The target is a DUF4176 domain-containing protein from Bacillota, possibly just one domain of it.

Target sequence: MKSIGSIVYLADGNQKIMIINVGPVVEKDGKEYYFDYTGCIYPEGVNPEQVYYFNNEDIDEVIFDGYLDDDGKRLIELFTNWKNNKNKKIEKGNVEEFNNSIPRKKGWGFEW

The starting binder is an antibody Fv, with heavy and light chains each numbered sequentially: VH: QVQLQESGPGLVKPSETLSLTCTVSGYSITSKDRWNWIRQPFGKGLEWMGYINYKGRTRFNPSLKNRVTISRDTSKNQFSLKLSSVTAADTAVYYCARFSYRTPLDYWGQGTTVTVSS VL: DIQMTQSPSSLSASVGDRVTITCRASQDISGHLNWYQQKPGKAPKLLIYYASRLQSGVPSRFSGSGSGTDYTFTISSLQPEDIATYFCQQDLKVPYTFGGGTKLEIK

Computed backbone of the complex, before any changes:
């Protein structure tokens, strides 16, 4: 698994994506799903209407490995252990079935 | 230093399969990047056909209606195109090209002409 | 798929002229727009990427600008060796798509 701050390309895109979260849980149609990552567009940063949820298998290339220390390794280990627990109730999301991030709203977004 | 060269038959009969190979020198196709096929009918625009990336993942232009296959032989540092059920409309110059994440489509082969004719 | 509309399709200009070619995408491509030069019988050559970044070894008379859906390629002072066909291309997402090209000739 990749650390927060890693910059990647996803399989179908040429947008640089920075990893900003590990193990997000996202709701769709009343059901919860988990992903390996949340990402935002690099270098623009977080836009709540343009966040991406994806998994290790969706990464096409790693451009930059983010900062990783013992705290980061512990977080990844905790999520990996949770992910491999056969008693968990939350299923892994699929990028193709979980289209698009949060819908874009007119007049709502980060302006700089 | 990176060089790409297309090779394959210049003449293909209608309904048969067009098969081309791109030989890459000066850079390993398993190191990084996307390895693309792009074609150009004479005097016309360019059409991206698909790629195979450094991990072996492929993506294809939907306009080619699943007629395209791209594969690789990593021991020879080559990647190949197959286009099935060709017609005269597939007559074009075929290019292989590298998509680098720093500078997209920065290295191209010289191109090879394929004519589809009875 | 993202459609690229390039204009003009052909252009005739004199040495020393400023030349401008435009490219419009059917949707916002956020600067993921490249420009290529193609001389007869040759493969395309990358000139400009990410709308405005000049490829290494490309003369400074070539430039690009634009954002969103509208992009412009400029030759500040046309030289005889600039006779070619020029293409724009989006690389935001697959399938990568090209403009129809602009054939540039010297008067």
């Amino acid at each position: 698994m990749k650390s927060i701050g890693s910059i990647v390309y996803l399989a179908d895109g040429n947008q640089k994506i920075m990893i900003i979260n590990v193990g997000p849980v996202v709701e769709k149609d009343g059901k919860e799903y988990y992903f390996d990552y949340t990402g935002c567009i690099y270098p623009e940063g977080v836009n709540p209407e343009q966040v991406y949820y994806f998994n290790n298998e969706d990464i096409d290339e790693v451009i930059f490995d983010g900062y990783l220390d013992d705290d980061g390794k512990r977080l990844i280990e905790l999520f990996t252990n949770w992910k491999n627990n056969k008693n968990k109730k939350i299923e892994k999301g699929n990028v193709e079935e979980f289209n698009n991030s949060i819908p874009r709203k007119k007049g709502w977004g980060f302006e700089w | 230093q990176v060089q790409l060269q297309e090779s394959g038959p210049g003449l293909v009969k209608p309904s048969e399969t067009l098969s081309l190979t791109c030989t890459v020198s000066g850079y390993s196709i398993t190191s990084k990047d996307r390895w693309n096929w792009i074609r150009q009918p004479f005097g016309k625009g360019l059409e991206w056909m698909g790629y195979i990336n450094y991990k072996g993942r492929t993506r294809f232009n939907p306009s080619l209606k699943n007629r395209v296959t791209i594969s690789r032989d990593t021991s020879k540092n080559q990647f190949s195109l197959k286009l099935s059920s060709v017609t005269a409309a597939d007559t074009a110059v075929y290019y292989c090209a590298r998509f680098s994440y720093r500078t997209p489509l920065d290295y191209w082969g010289q191109g090879t002409t394929v004519t589809v004719s009875s | 798929d993202i459609q690229m509309t390039q204009s003009p399709s052909s252009l005739s200009a004199s040495v020393g002229d400023r030349v401008t070619i435009t490219c419009r995408a059917s949707q916002d491509i956020s600067g993921h727009l490249n420009w290529y030069q193609q001389k007869p019988g040759k493969a395309p050559k990358l000139l400009i990427y990410y709308a405005s970044r000049l490829q290494s070894g490309v003369p400074s008379r070539f430039s690009g600008s634009g954002s969103g859906t509208d992009y412009t390629f400029t030759i500040s002072s046309l030289q005889p060796e600039d006779i070619a066909t020029y293409f724009c291309q989006q690389d935001l997402k697959v399938p990568y798509t090209f403009g129809g090209g602009t054939k540039l000739e010297i008067k």

The site spans target Tyr9 to Gln15, a strand running into a loop, along with Glu57 to Glu61 and the helical Glu96. All structures and binding effects here are computed, with none measured. Each mutant is built from and compared with the incumbent, the best design so far.

Do light L92N and K93N, in CDR-L3, improve predicted binding, or are they a liability? The starting design has no reliable pose, so its contacts are unknown. They're a liability. The mutant also lacks a pose, leaving the cause unclear.

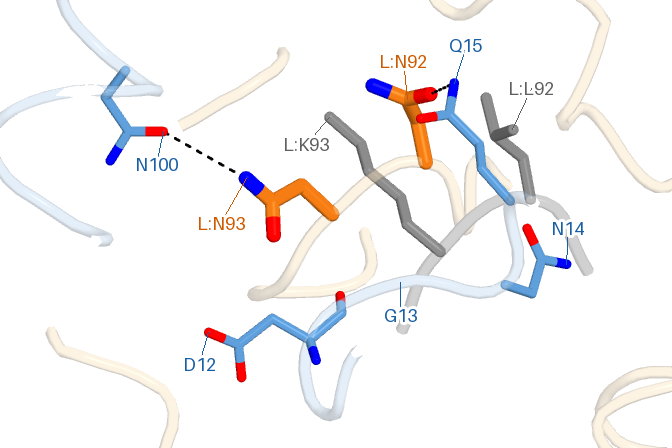
Light L92N and K93N near target Asp12 to Gln15, with old side chains gray, new ones orange and target residues blue. Here and below, any dashes link polar atoms that lie close in one sampled model; some don't hold up in repeat predictions, and the text doesn't count them.

Could heavy R57F, replacing a CDR-H2 arginine of unknown contacts, give a tighter predicted hold? No, a looser one. No pose emerges, though losing a positive charge may be costly at so acidic a site.

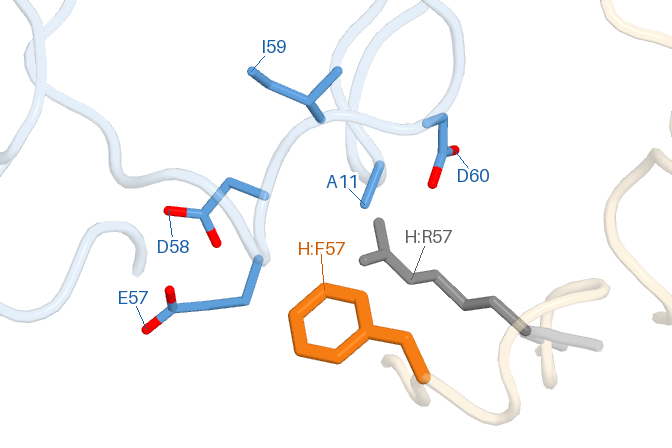
Heavy R57F near target Ala11 and Glu57 to Asp60.

Tighter or looser predicted binding after heavy Y54A and F99V, which remove aromatic rings of unknown contacts from CDR-H2 and CDR-H3? Looser. The binder remains unplaced, and neither edit can be blamed alone.

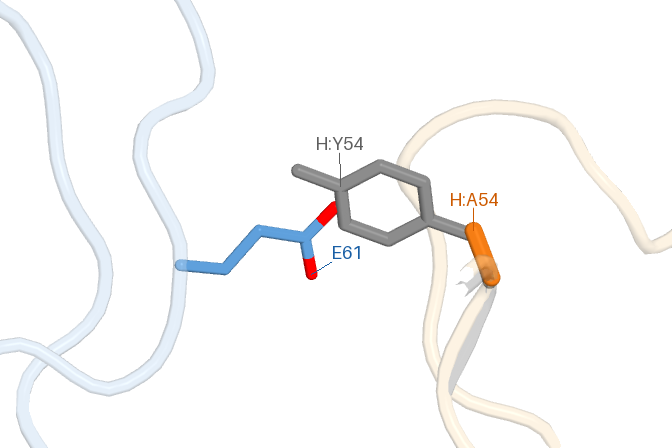
Heavy Y54A near target Glu61, with the old binder laid onto the new pose.

Claim: a mutant with heavy K32Y and light H32T, one in each chain's first CDR, is predicted to bind about as well as the incumbent. True or false? False; it fares worse. Neither design has trustworthy contacts to explain why.

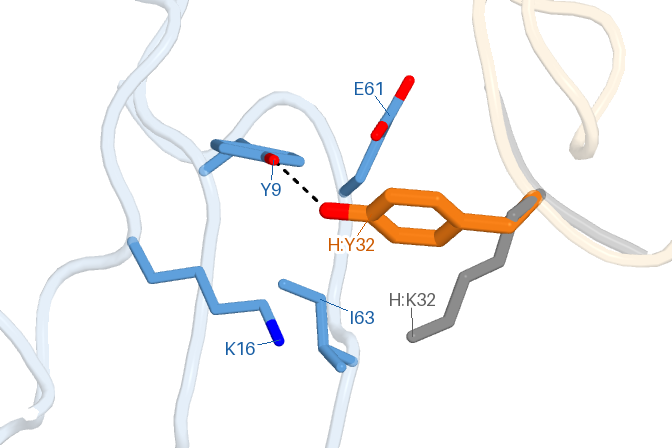
Heavy K32Y near target Tyr9, Lys16, Glu61 and Ile63, with the old binder laid onto the new pose.

What does light L92A, trimming a leucine with no established partner, do to predicted affinity? It lowers it. The pose stays uncertain, but alanine may simply offer too little surface for packing.

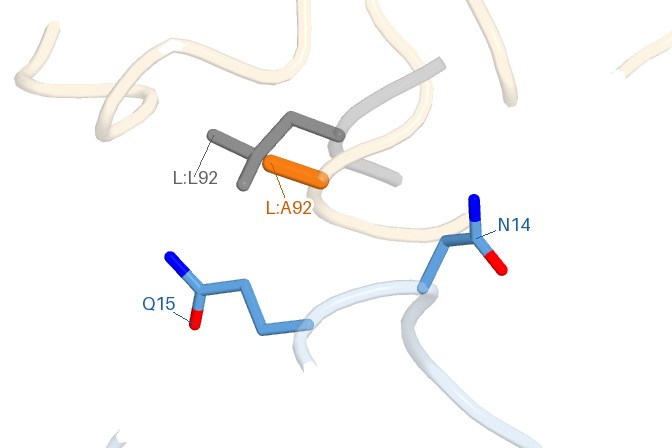
Light L92A near target Asn14 and Gln15.

Does heavy Y54F, removing the hydroxyl from a tyrosine of unknown contacts, improve predicted binding, or is it a liability? Neither; it's neutral. Without a pose, this says little about the hydroxyl, and the starting design remains the incumbent.

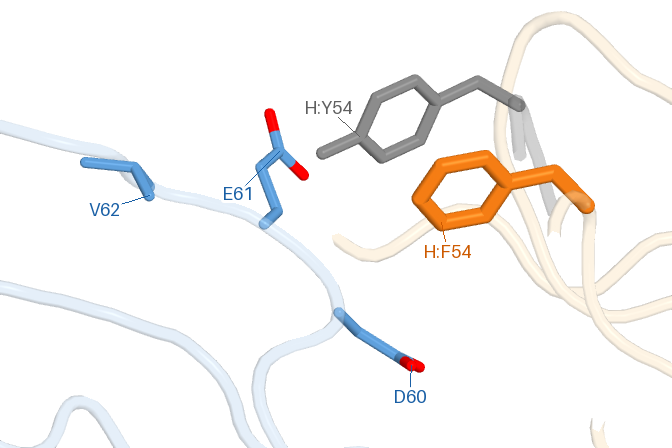
Heavy Y54F near target Asp60, Glu61 and Val62.

Could heavy Y101H, at a CDR-H3 tyrosine with no known partner, give a tighter predicted hold? Yes, far tighter, and this mutant becomes the incumbent. A credible pose appears, with His101 resting against target Tyr9 and Asn14 and hydrogen-bonding to Asn14 and Asp60. Its compact ring, with two nitrogens, probably suits bridging the site's two segments.

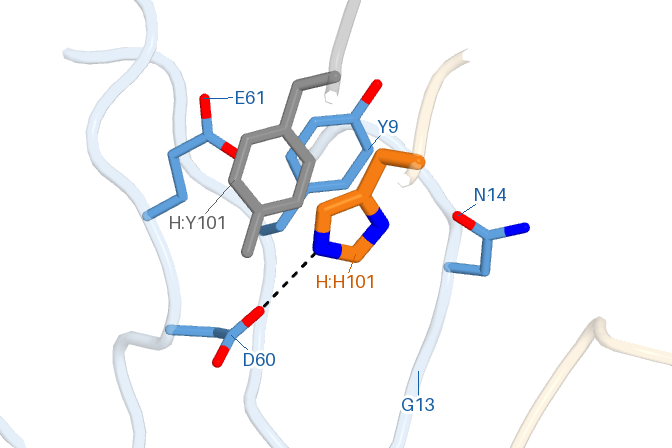
Heavy Y101H near target Tyr9, Asn14 and Asp60.

Tighter or looser predicted binding after heavy H101Y and light D91R? His101 forms that bridge, while Asp91 in CDR-L3 hydrogen-bonds to target Asn14. Looser. The pose changes: Tyr101 lies against target Ala11, Glu57 and Asp58, bonding to the backbone of the latter two, and Arg91 only grazes Asp60. Losing both links to Asn14 may be the cause.

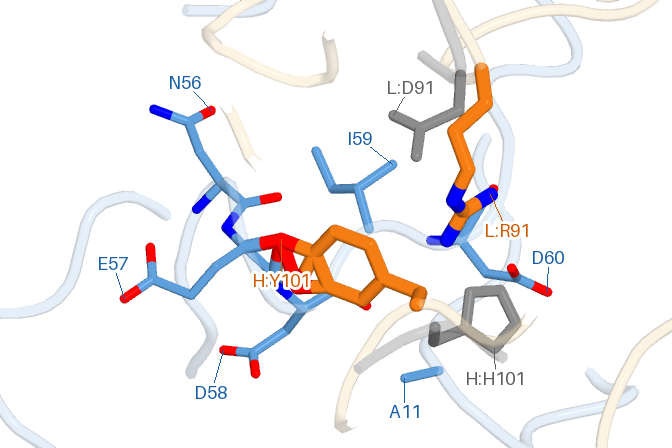
Heavy H101Y and light D91R near target Ala11 and Asn56 to Asp60, with the old binder laid onto the new pose.

Claim: a mutant with light D28V and S30G, in CDR-L1, is predicted to bind about as well as the incumbent. Asp28 has no lasting contact, and Ser30 brushes target Gln15. True or false? True, and the incumbent stays. Val28 reaches target Lys106 while Gly30 makes no consistent contact, suggesting that these positions are peripheral.

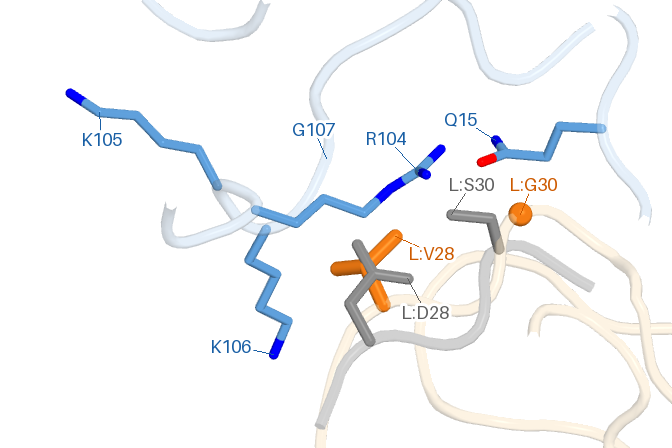
Light D28V and S30G near target Gln15 and Lys106.

What do heavy R34M and H101W do to predicted affinity? Arg34, in CDR-H1, hydrogen-bonds to the backbone of target Leu10, Ala11 and Gly13 and salt-bridges Asp60; His101 links Asn14 and Asp60. They lower it sharply, and no reliable pose survives. Methionine lacks arginine's charge and donors, and tryptophan may be too bulky, but their effects cannot be separated.

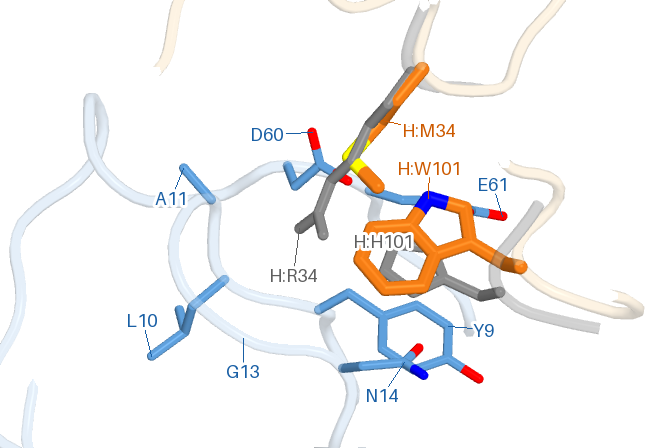
Heavy R34M and H101W near target Tyr9 to Ala11, Asn14 and Asp60, with the mutant laid onto the earlier pose.

Do light K93I and V94L improve predicted binding, or are they a liability? Lys93 skims target Asp12 and Gly13, while Val94 packs against Asp12 and bonds to it backbone to backbone. They improve it, and both carry forward. The new residues keep the same contacts, while heavy Arg57 trades Ala11 packing and an Asp58 salt bridge for a hydrogen bond to the target's Ile59 backbone. These contacts don't clearly explain the gain.

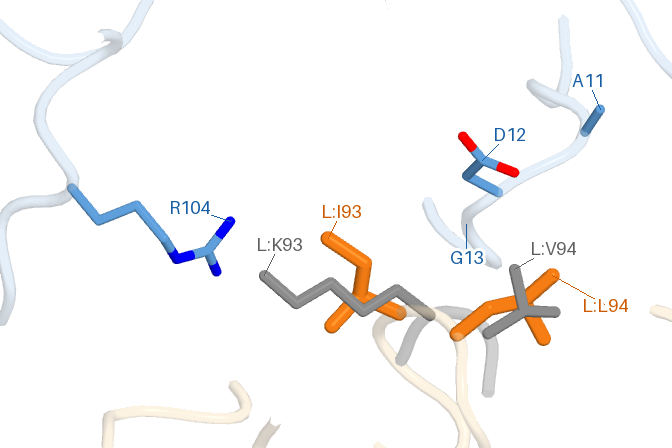
Light K93I and V94L near target Ala11, Asp12 and Gly13.

Could light H32S and L94H give a tighter predicted hold? His32 leans on target Gln15, and Leu94 holds Asp12 as valine did. No, a looser one. Ser32 hydrogen-bonds to Gln15 and His94 to Asp12, and heavy Arg57 and Arg59 gain salt bridges. However, light 92 and 94 lose their backbone-to-backbone bonds with target Asn14 and Asp12, which may matter more.

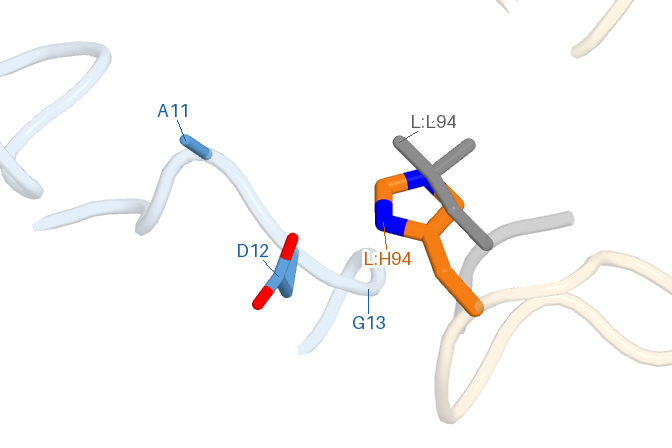
Light L94H near target Ala11, Asp12 and Gly13.

Tighter or looser predicted binding after heavy H101Q, at the histidine touching target Tyr9, Asn14 and Asp60? Much looser. Gln101 still packs against Tyr9 and bonds to Asp60, but lets go of Asn14. Polarity alone seems insufficient; histidine's ring probably supplies the geometry to hold both sides.

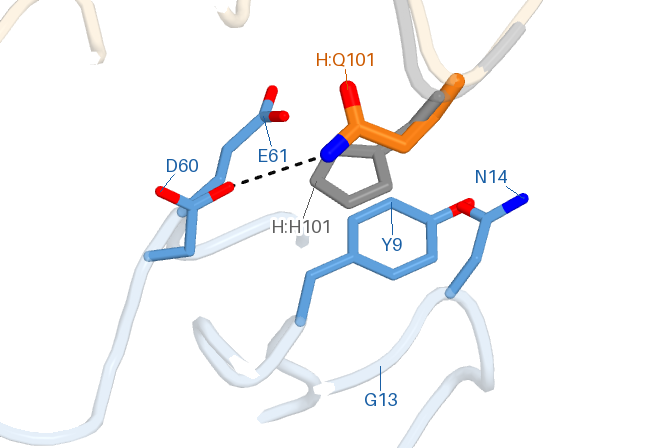
Heavy H101Q near target Tyr9, Asn14 and Asp60.

Claim: a mutant with only light L94H, replacing the leucine against target Asp12, is predicted to bind about as well as the incumbent. True or false? False; it fares far worse. His94 keeps the Asp12 contacts and bonds to the target's Ala11 backbone, but heavy Arg34 loses its own Ala11 bond. Despite gains elsewhere, heavy Tyr54 and Arg102 also release target Asp60 and Glu61. A polar ring here may unsettle the heavy chain's fit.

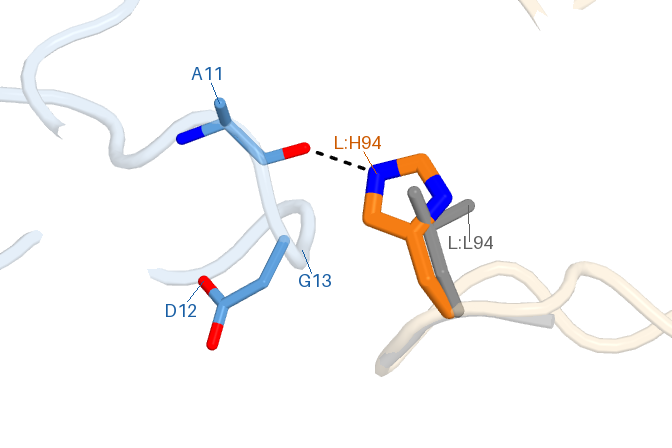
Light L94H near target Ala11, Asp12 and Gly13.

What do heavy Y54N and H101L do to predicted affinity? Tyr54 hydrogen-bonds to the backbone of target Asp60, and His101 bridges Asp60 and Asn14. They lower it greatly, leaving no dependable pose. Leucine's side chain cannot hydrogen-bond, a plausible cause, though the shorter Asn54 may contribute.

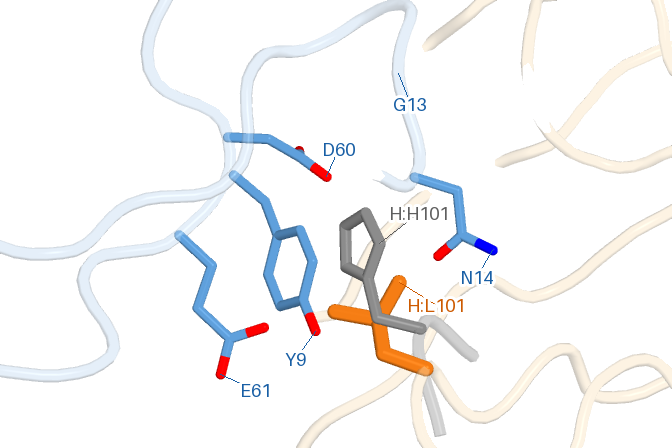
Heavy H101L near target Tyr9, Asn14 and Asp60.

Do light H32F and Y96F improve predicted binding, or are they a liability? His32 rests on target Gln15, and Tyr96 in CDR-L3 has no stable target contact. They improve it, making a new incumbent. Phe32 covers both Asn14 and Gln15, Phe96 still has no stable contact, and heavy Arg57 stops packing against target Glu57. The broader ring at 32 is a likely contributor, but neither edit is tested alone.

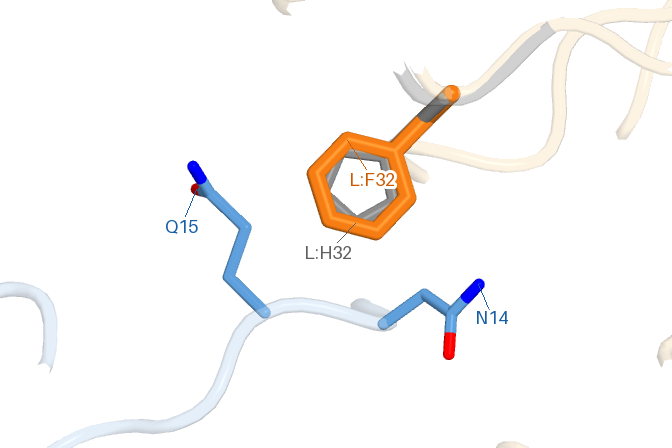
Light H32F near target Asn14 and Gln15.

Could light L92R and L94W give a tighter predicted hold? Leu92 packs against target Gln15 and pairs with the Asn14 backbone, while Leu94 holds Asp12. No, a far looser one. Trp94 keeps the Asp12 contacts and light Phe96 reaches target Gly13, but Arg92 retains only the Gln15 packing. The larger side chains may distort CDR-L3's pairing with the target loop.

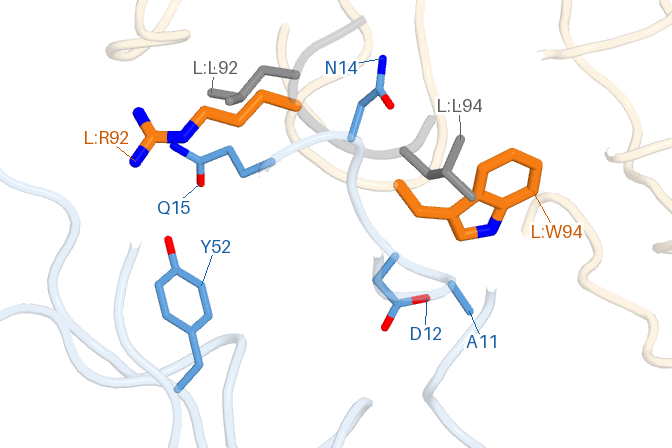
Light L92R and L94W near target Asp12, Asn14 and Gln15.

The best design overall carries heavy Y101H with light H32F, K93I, V94L and Y96F. It is predicted to bind far better than the start, with moderate confidence in the interface.

Final sequence: VH: QVQLQESGPGLVKPSETLSLTCTVSGYSITSKDRWNWIRQPFGKGLEWMGYINYKGRTRFNPSLKNRVTISRDTSKNQFSLKLSSVTAADTAVYYCARFSHRTPLDYWGQGTTVTVSS VL: DIQMTQSPSSLSASVGDRVTITCRASQDISGFLNWYQQKPGKAPKLLIYYASRLQSGVPSRFSGSGSGTDYTFTISSLQPEDIATYFCQQDLILPFTFGGGTKLEIK

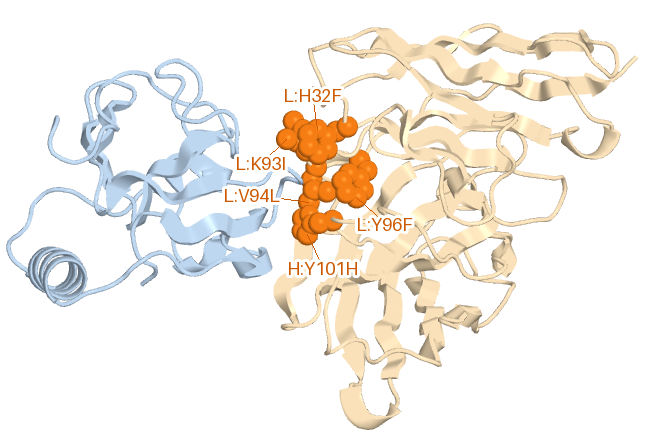
The final complex, with the target pale blue, the binder pale orange and side chains that differ from the start as orange spheres.

The predictions favor a binder that holds the target's Leu10 to Gln15 segment and its acidic patch together. Histidine at heavy 101 has the clearest support, linking Asn14 to Asp60 beside Tyr9. Positive side chains meet the acids: heavy Arg34 and Arg57 at Asp60, Lys32 and Arg102 at Glu61, and Arg59 at Asp12, Asp58 and Glu96. Heavy Tyr51, Asn53 and Tyr54 add hydrogen bonds, although several of these heavy positions are never edited.

Along the target loop, the predictions favor aromatic packing from light 32 and heavy 99, hydrogen bonding from light Asp91, and leucines at light 92 and 94, whose backbones pair with Asn14 and Asp12. They disfavor replacing heavy His101, removing heavy Arg34 or Arg57, and putting histidine or tryptophan at light 94, though some of this rests on paired edits. New polar contacts tend not to help when existing backbone bonds are lost.